# Shaping a minibinder against a DnaB-like helicase domain

The target was a DnaB-like helicase N-terminal domain-containing protein from Burkholderia, possibly just one domain of it. The site was a largely hydrophobic helical surface with adjoining loops, which an 88-residue minibinder met with its second and third helices.

Target sequence: MLIDETDEYTFGEQIVLNAYLCRMARADTDWAWLCPADFSHDLHGRIFRHIRKLACEGTEHNVATVLDSMLTDRRSCVTPAVREYVEWLADGLPLPIAATQRAFHAFMQSTVSRRLHALTGAHAE

Starting binder: SEYDRLLDEFLEEIRGYDFDDDIVEFAEAFVKRIKKRSKRISPKQVKKFLRLARKAILFFLTGLVIFNRRTGDIEELRRARELLKRFR

The predicted pose of the binder on its target:
Amino acid sequence: MLIDETDEYTFGEQIVLNAYLCRMARADTDWAWLCPADFSHDLHGRIFRHIRKLACEGTEHNVATVLDSMLTDRRSCVTPAVREYVEWLADGLPLPIAATQRAFHAFMQSTVSRRLHALTGAHAE
Amino acid sequence: SEYDRLLDEFLEEIRGYDFDDDIVEFAEAFVKRIKKRSKRISPKQVKKFLRLARKAILFFLTGLVIFNRRTGDIEELRRARELLKRFR
């Protein structure tokens, strides 16, 4: 697997991407505050960028449309391993209730901590 | 002071909802982190930081709606939707 799903912070990122790929969430309305830089893995940020692009265009974001969008963007570098990973995010990611809740909370906490640090770390003294 | 008032009002508001303990704990820790600043933070900056905290709570509540809809927990889904609607 390209990215280790046993890491709780990584799993939280995977849960968010799964929600978009399975149409449980819309990237233009649900968690609209997120940006690619909030994802610690470059691949997750790339996938999210294309999900958001499709949402803003009013296009359904699923495995097929996201992969098609990524293929038209040379920066996305879609390999067979990337295709398999995106498919697994949508169809193969296990979502046990307790672990899913913990991982989502961990991702939220990490994202907020980074953003708070950026806001307070400006050192405007 | 307006600084203390803003922080106290935020916590009073959060505690007035029927939020899970995790959300209340987050809000309390967030306020403590703001209070630990050695430099005086302006009321404008406090409002900006509290806006960030609100976005985080909305993020979590949205997640509760989405995941409870997925698992089919109808009671928790209704509760999460009500909280999201009231807090927004």
């Amino acid at each position: 697997m390209l990215i280790d799903e046993t890491d709780e912070y990584t799993f939280g990122e995977q849960i968010v991407l799964n929600a978009y790929l399975c149409r449980m969430a819309r990237a233009d309305t649900d968690w609209a505050w997120l940006c690619p830089a909030d994802f610690s893995h470059d691949l997750h940020g790339r996938i999210f960028r294309h999900i958001r692009k499709l949402a803003c265009e009013g296009t359904e974001h699923n495995v097929a449309t996201v992969l098609d969008s990524m293929l038209t963007d040379r920066r996305s570098c879609v390999t067979p391993a990337v295709r398999e990973y995106v498919e697994w995010l949508a169809d193969g990611l296990p979502l046990p209730i307790a672990a899913t809740q913990r991982a989502f909370h961990a991702f939220m906490q990490s994202t907020v901590s980074r953003r708070l640090h950026a806001l307070t770390g400006a050192h405007a003294e | 002071s307006e600084y203390d008032r803003l922080l106290d009002e935020f916590l009073e508001e959060i505690r007035g909802y029927d939020f899970d303990d995790d959300i209340v704990e987050f809000a309390e820790a967030f306020v403590k982190r703001i209070k630990k600043r050695s430099k005086r933070i302006s009321p404008k900056q406090v409002k900006k930081f509290l806006r960030l905290a609100r976005k985080a709570i909305l993020f979590f509540l949205t997640g509760l709606v989405i995941f409870n809809r997925r698992t089919g927990d109808i009671e928790e889904l209704r509760r999460a939707r009500e909280l999201l609607k009231r807090f927004r």

All structures and binding outcomes here were computed, not measured. Each variant mutated the current lead, initially the starting binder, and was compared with it.

## Variant 1

Glutamate in place of Arg33 was expected to leave affinity about unchanged. This helix 2 position lost its hydrogen bond to target Ser113 but still touched Leu116, suggesting that the bond mattered little. Arginine was retained.

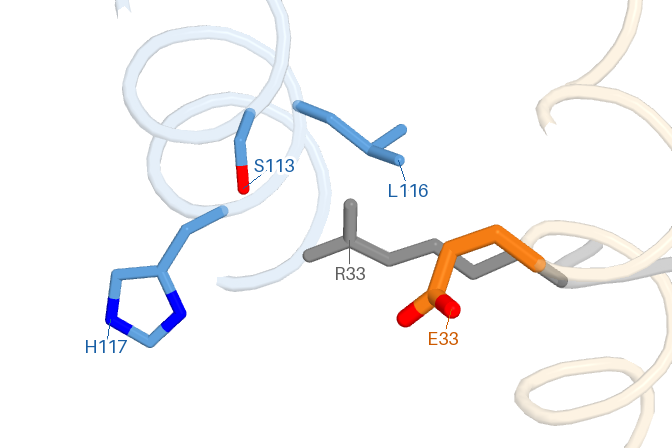
Glutamate in place of Arg33 near target Ser113, Leu116 and His117, with the old side chain gray, the new one orange and target residues blue. Dashes in these pictures mark polar contacts in a single prediction; the description keeps to bonds found in a majority of the models.

## Variant 2

Isoleucine in place of Asp22 was expected to enhance affinity, and became part of the current lead. Both side chains lay against target His105, but a hydrocarbon probably covered the ring without the cost of partly burying a carboxylate. Elsewhere, binder Phe67 lost contact with target Thr100.

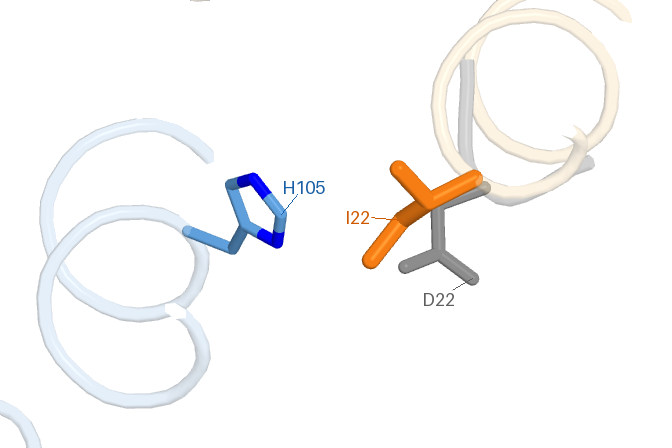
Isoleucine in place of Asp22, beside target His105.

## Variant 3

Isoleucine in place of Ala56 and arginine in place of Ile66, both in helix 3, were expected to reduce affinity sharply. Ile56 added target Trp33 to its Met108 contact, but Arg66 kept only Met24, giving up Ala25, Asp30 and Trp31. The binder shifted, and its Phe26 left target Met108 and Val112. Lost loop packing was a plausible cause, though neither mutation was tested alone.

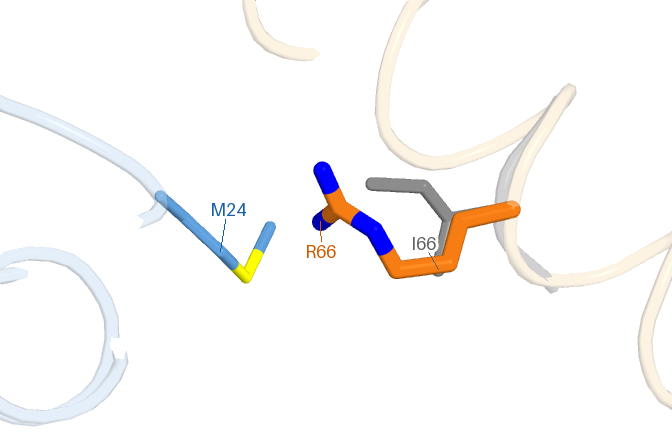
Arginine in place of Ile66 near target Met24, with the old binder superposed on the new pose.

## Variant 4

With tryptophan in place of Arg37 and leucine in place of Gly63, a large reduction in affinity was expected. The binder could not be placed reliably. Arg37 had rested on target Thr120, while Gly63 had just grazed Trp31 and Phe104. Leucine may not have fitted where glycine let helix 3 approach those rings, but the tryptophan could also have contributed.

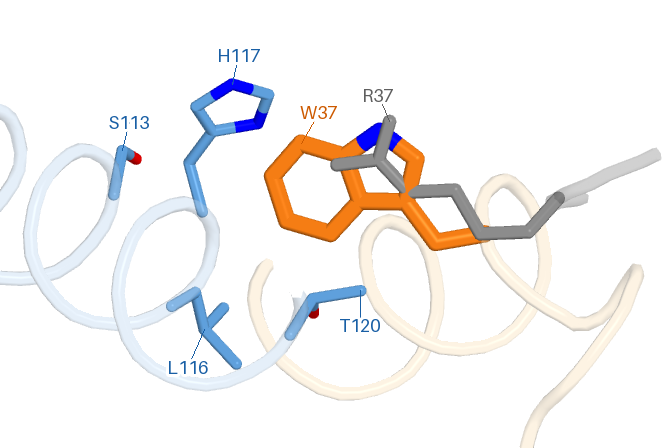
Tryptophan in place of Arg37, with target Ser113, Leu116, His117 and Thr120.

## Variant 5

Glutamate in place of Thr62 was expected to enhance affinity, and was carried forward. Threonine had lain against target Asp30 and Trp31. Glutamate gave up the former, kept the latter and hydrogen-bonded to the Trp31 backbone. Its longer reach probably let it satisfy an exposed backbone group in this loop.

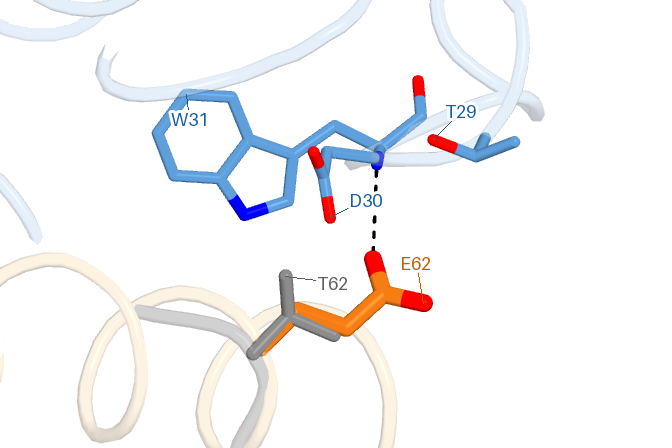
Glutamate in place of Thr62, beside target Thr29, Asp30 and Trp31.

## Variant 6

Phenylalanine in place of Arg37, valine in place of Ala56, methionine in place of Phe59 and alanine in place of Arg70 were together expected to reduce affinity greatly. Met59 kept the backbone hydrogen bond to target Trp31 but lost Phe104 and Phe107, suggesting that it filled this aromatic pocket less well than a ring. Ala70 lost target Asn18 and Leu95, and Phe37 scarcely reached the target. Val56 gained target Trp33 and Val112, evidently without compensating.

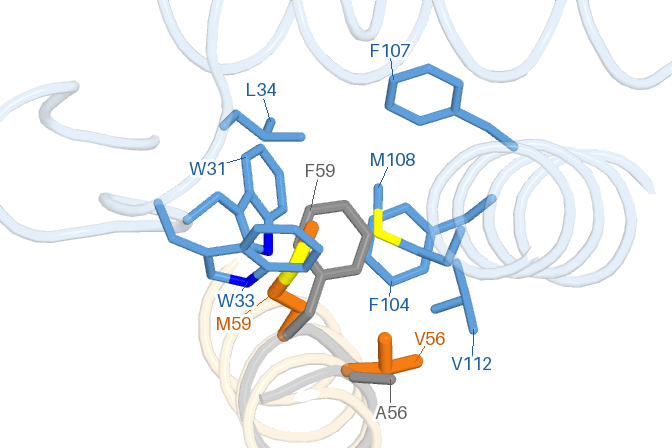
Methionine in place of Phe59 and valine in place of Ala56, among target Trp31, Trp33, Phe104, Phe107 and Met108.

## Variant 7

Isoleucine in place of Leu83 made no appreciable difference to predicted affinity and was not kept. Neither side chain at this helix 4 position touched the target consistently, although binder Leu52 lost contact with target Leu119.

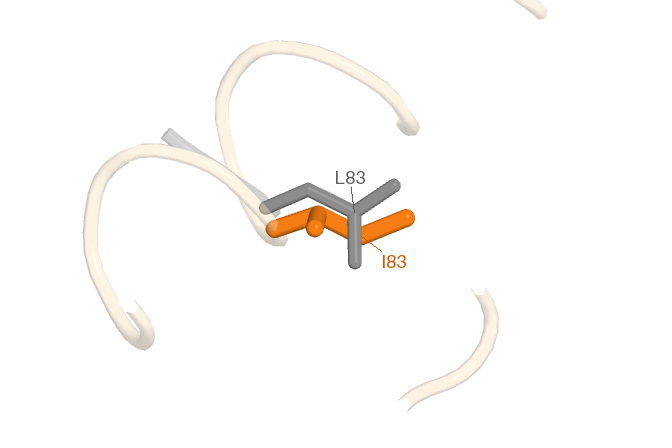
Isoleucine in place of Leu83, with no target residue near enough to draw.

## Variant 8

Valine in place of Phe59, leucine in place of Phe60, glutamate in place of Phe67 and tyrosine in place of Arg70 were expected to reduce affinity severely. Val59 retained only target Trp33, Leu60 traded Phe104 and His105 for Met108 and Val112, and Glu67 lost Ile15. Binder Glu62 also lost its hydrogen bond. Stripping aromatic rings from helix 3 probably outweighed the gains, which included Tyr70 reaching target Ile15, Ala19 and Thr100, and Glu67 hydrogen-bonding to target His105.

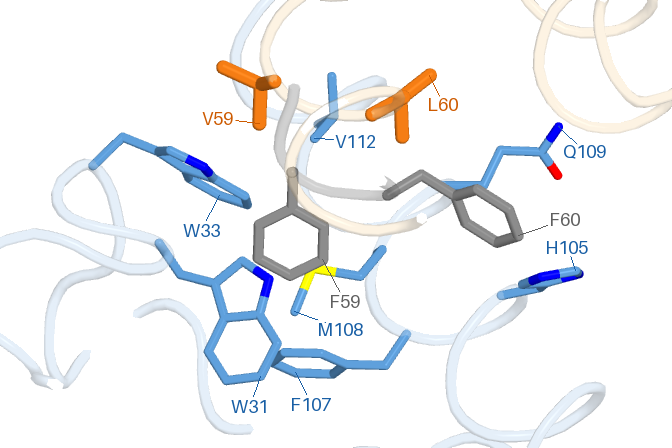
Valine in place of Phe59 and leucine in place of Phe60, near target Trp31, Trp33, Met108 and Val112.

## Variant 9

Glutamate in place of Ile22, lysine in place of Gln45, arginine in place of Phe49 and glutamate in place of Leu52 brought a steep expected reduction in affinity. Glu22 still met target His105, and Lys45 made no lasting contact. Arg49 kept target Leu116 but lost Leu119 and Thr120, while Glu52 only brushed Arg115 and Leu119, where leucine had spanned from Trp33 to Leu119. Charging both neighbours probably left this nonpolar stretch poorly covered.

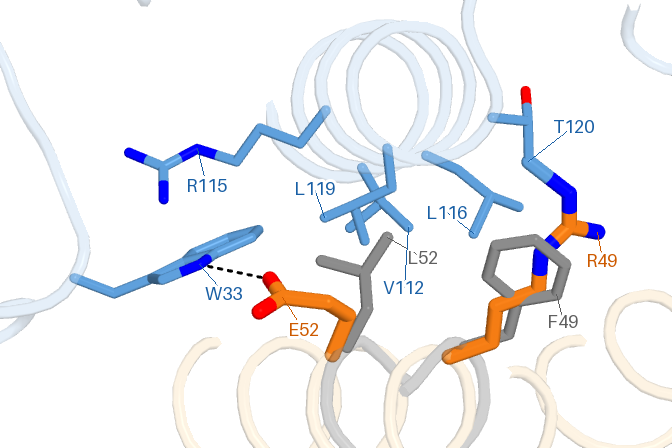
Glutamate in place of Leu52 and arginine in place of Phe49, facing target Trp33, Arg115, Leu116 and Leu119.

## Variant 10

Tyrosine in place of Gln45 and methionine in place of Arg70 were expected to reduce affinity. Tyr45 made fuller contact with target His123. Met70 kept target Met24 but lost Leu95 and the hydrogen bond to Asn18, gaining nothing in this pose, which may explain the decline.

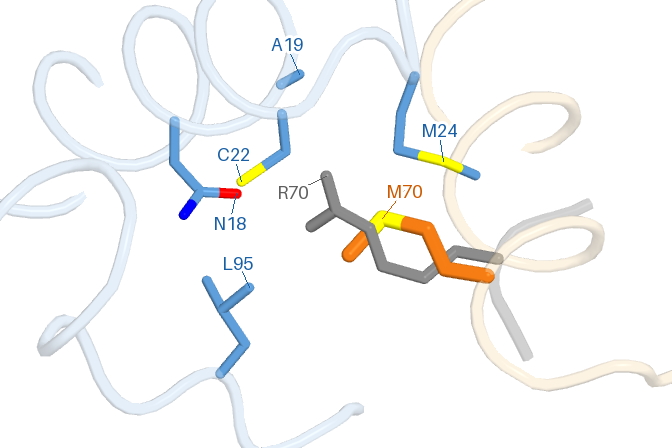
Methionine in place of Arg70, near target Asn18, Met24 and Leu95.

## Variant 11

Valine in place of Phe30 was expected to reduce affinity substantially on its own. The ring had extended from helix 2 onto target Val112 and Leu116, whereas valine held neither, and binder Leu52 lost target Leu119. Hydrophobicity without sufficient reach was apparently not enough.

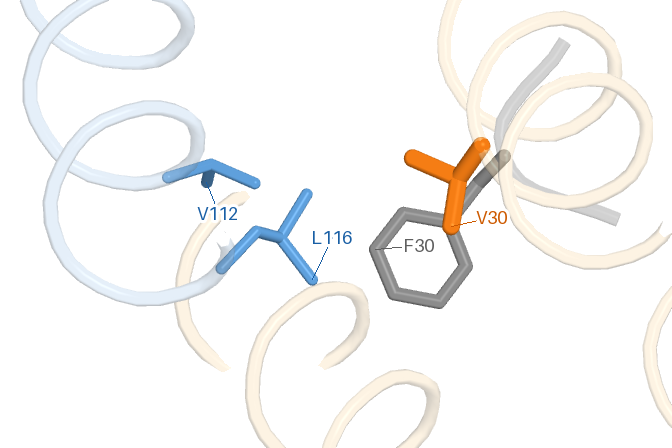
Valine in place of Phe30, opposite target Val112 and Leu116.

## Variant 12

For glutamate in place of Phe26 and glutamine in place of Arg70, affinity was expected to be much reduced. Glu26 left target Met108 and Val112 for Gln109, while Gln70 kept only Met24. Binder Leu52 and Phe60 also lost target Leu116 and His105, respectively. A carboxylate was probably a poor partner for the nonpolar surface that Phe26 had covered.

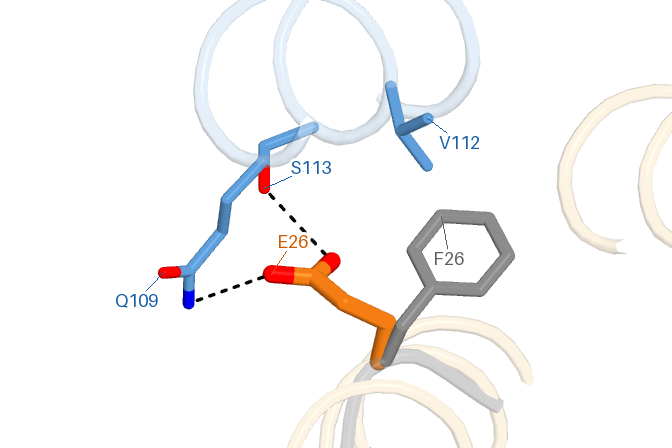
Glutamate in place of Phe26 near target Gln109, Val112 and Ser113, with the old binder superposed on the new pose.

## Variant 13

Alanine in place of Arg33, valine in place of Ala56, aspartate in place of Glu62 and tyrosine in place of Gly63 were expected to reduce affinity drastically. No dependable binding arrangement emerged. Aspartate may have been too short for the bond to target Trp31. More suggestively, this outcome again accompanied a bulky replacement for Gly63, consistent with crowding against target Trp31 and Phe104.

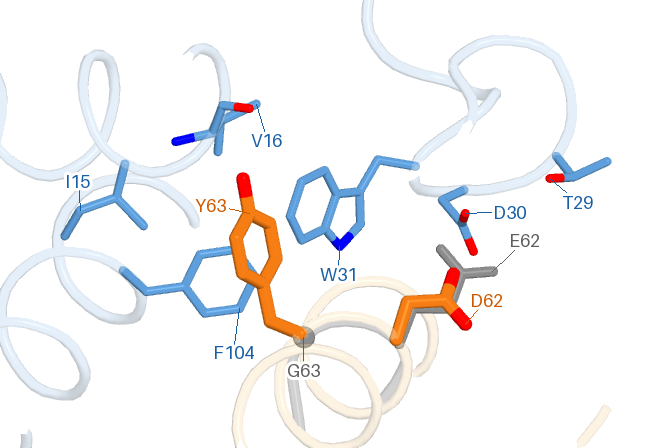
Tyrosine in place of Gly63 and aspartate in place of Glu62, superposed on the earlier design's pose near target Asp30, Trp31 and Phe104.

## Variant 14

Arginine in place of Phe30 and leucine in place of Gln45 were expected to reduce affinity markedly. Arg30 reached target Leu116 but not Val112. Leu45 picked up target Leu119 as binder Leu52 lost it. Taken with the valine result, this suggested that position 30 needed both size and a broad nonpolar face.

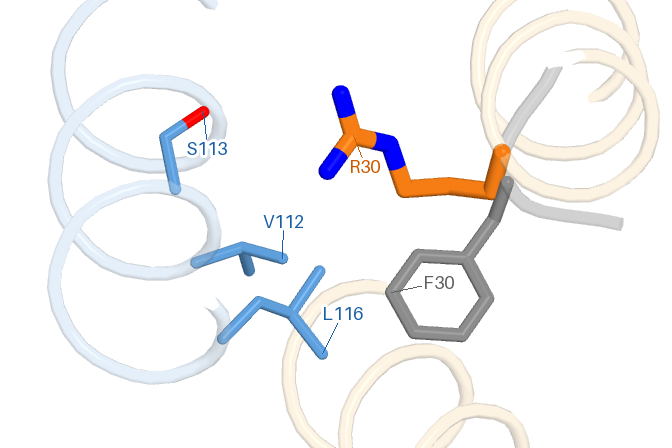
Arginine in place of Phe30, near target Val112, Ser113 and Leu116.

## Variant 15

Lysine in place of Ala29 and leucine in place of Ala56 were expected to enhance affinity, and both entered the current lead. Lys29 reached target Gln109, where alanine had made no stable contact. Leu56 kept target Met108 and added Trp33 and Thr111, plausibly filling spare room. Binder Phe59 gained target Val16, although Phe30 and Leu52 slipped off target Leu116. Leucine suits a helix better than the beta-branched isoleucine and valine tried earlier, but accompanying mutations clouded that comparison.

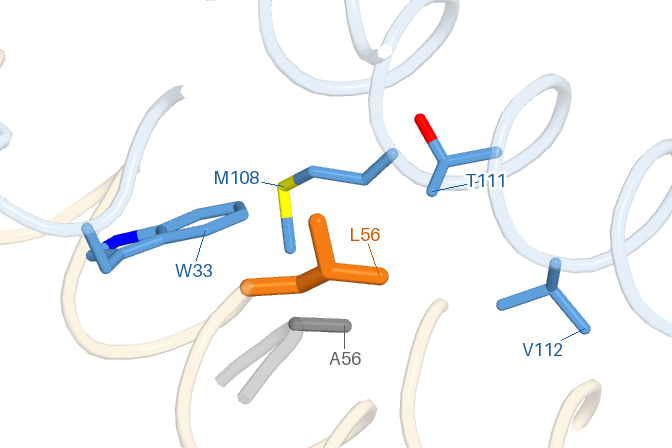
Leucine in place of Ala56, among target Trp33, Met108, Thr111 and Val112.

## Variant 16

Alanine in place of Arg37, lysine in place of Arg40, glutamate in place of Leu52 and methionine in place of Arg70 were expected to enhance affinity, and all were kept. The binder shifted. Ala37 met target Ala124 instead of Leu116, Lys40 skimmed His123, and Glu52 moved from Arg115 to Leu119. Met70 added target Ile15 and Ala19 to Met24, a good hydrophobic match. Binder Phe30 traded target Val112 for Leu116, and Lys29 left target Gln109.

Glu52 and Met70 had each appeared in variants predicted to bind less well, so their value probably depended on the pose and surrounding mutations.

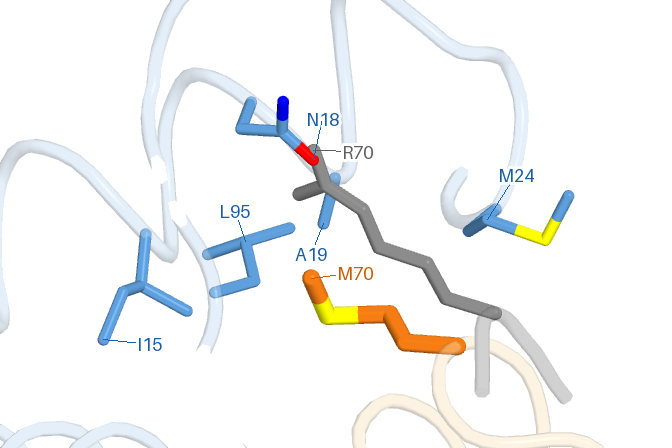
Methionine in place of Arg70 near target Ile15, Ala19 and Met24, with the old binder superposed on the new pose.

## The resulting design

Variant 16 was the best overall, with a confidently modelled interface and far higher expected affinity than the starting binder. It carried Ile22, Lys29, Ala37, Lys40, Glu52, Leu56, Glu62 and Met70.

Final binder: SEYDRLLDEFLEEIRGYDFDDIIVEFAEKFVKRIKKASKKISPKQVKKFLREARKLILFFLEGLVIFNRMTGDIEELRRARELLKRFR

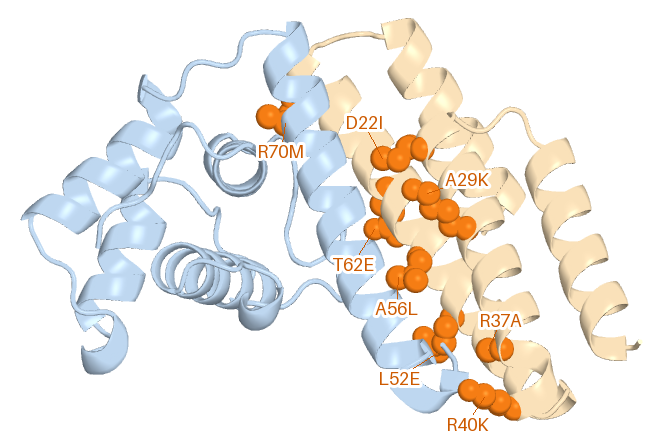
The final complex, with the target pale blue, the binder pale orange and side chains that differ from the start as orange spheres.

## What this target wants

The predictions favored large hydrophobic side chains along the target helix from Thr100 to Leu119. On binder helix 2, that meant Phe26 over target Val112 and Phe30 over Leu116, with Ile22 against His105. On helix 3, Phe59 sat among target Trp31, Trp33, Leu34 and Met108, supported by binder Phe49, Leu56, Phe60 and Phe67. Single mutations directly supported only Ile22 and Phe30 among these.

At the target loops, the predictions favored binder Glu62 hydrogen-bonding to the Trp31 backbone and Ile66 packing alongside, while Arg69 formed a salt bridge with target Asp30. Binder Met70 suited target Ile15, Ala19 and Met24 in the final pose.

The changes to avoid, by these predictions, were shrinking or charging the interface phenylalanines and, less certainly, enlarging Gly63 or charging position 66. Charge was tolerated at position 52 in a design that kept Phe49 and had gained Leu56.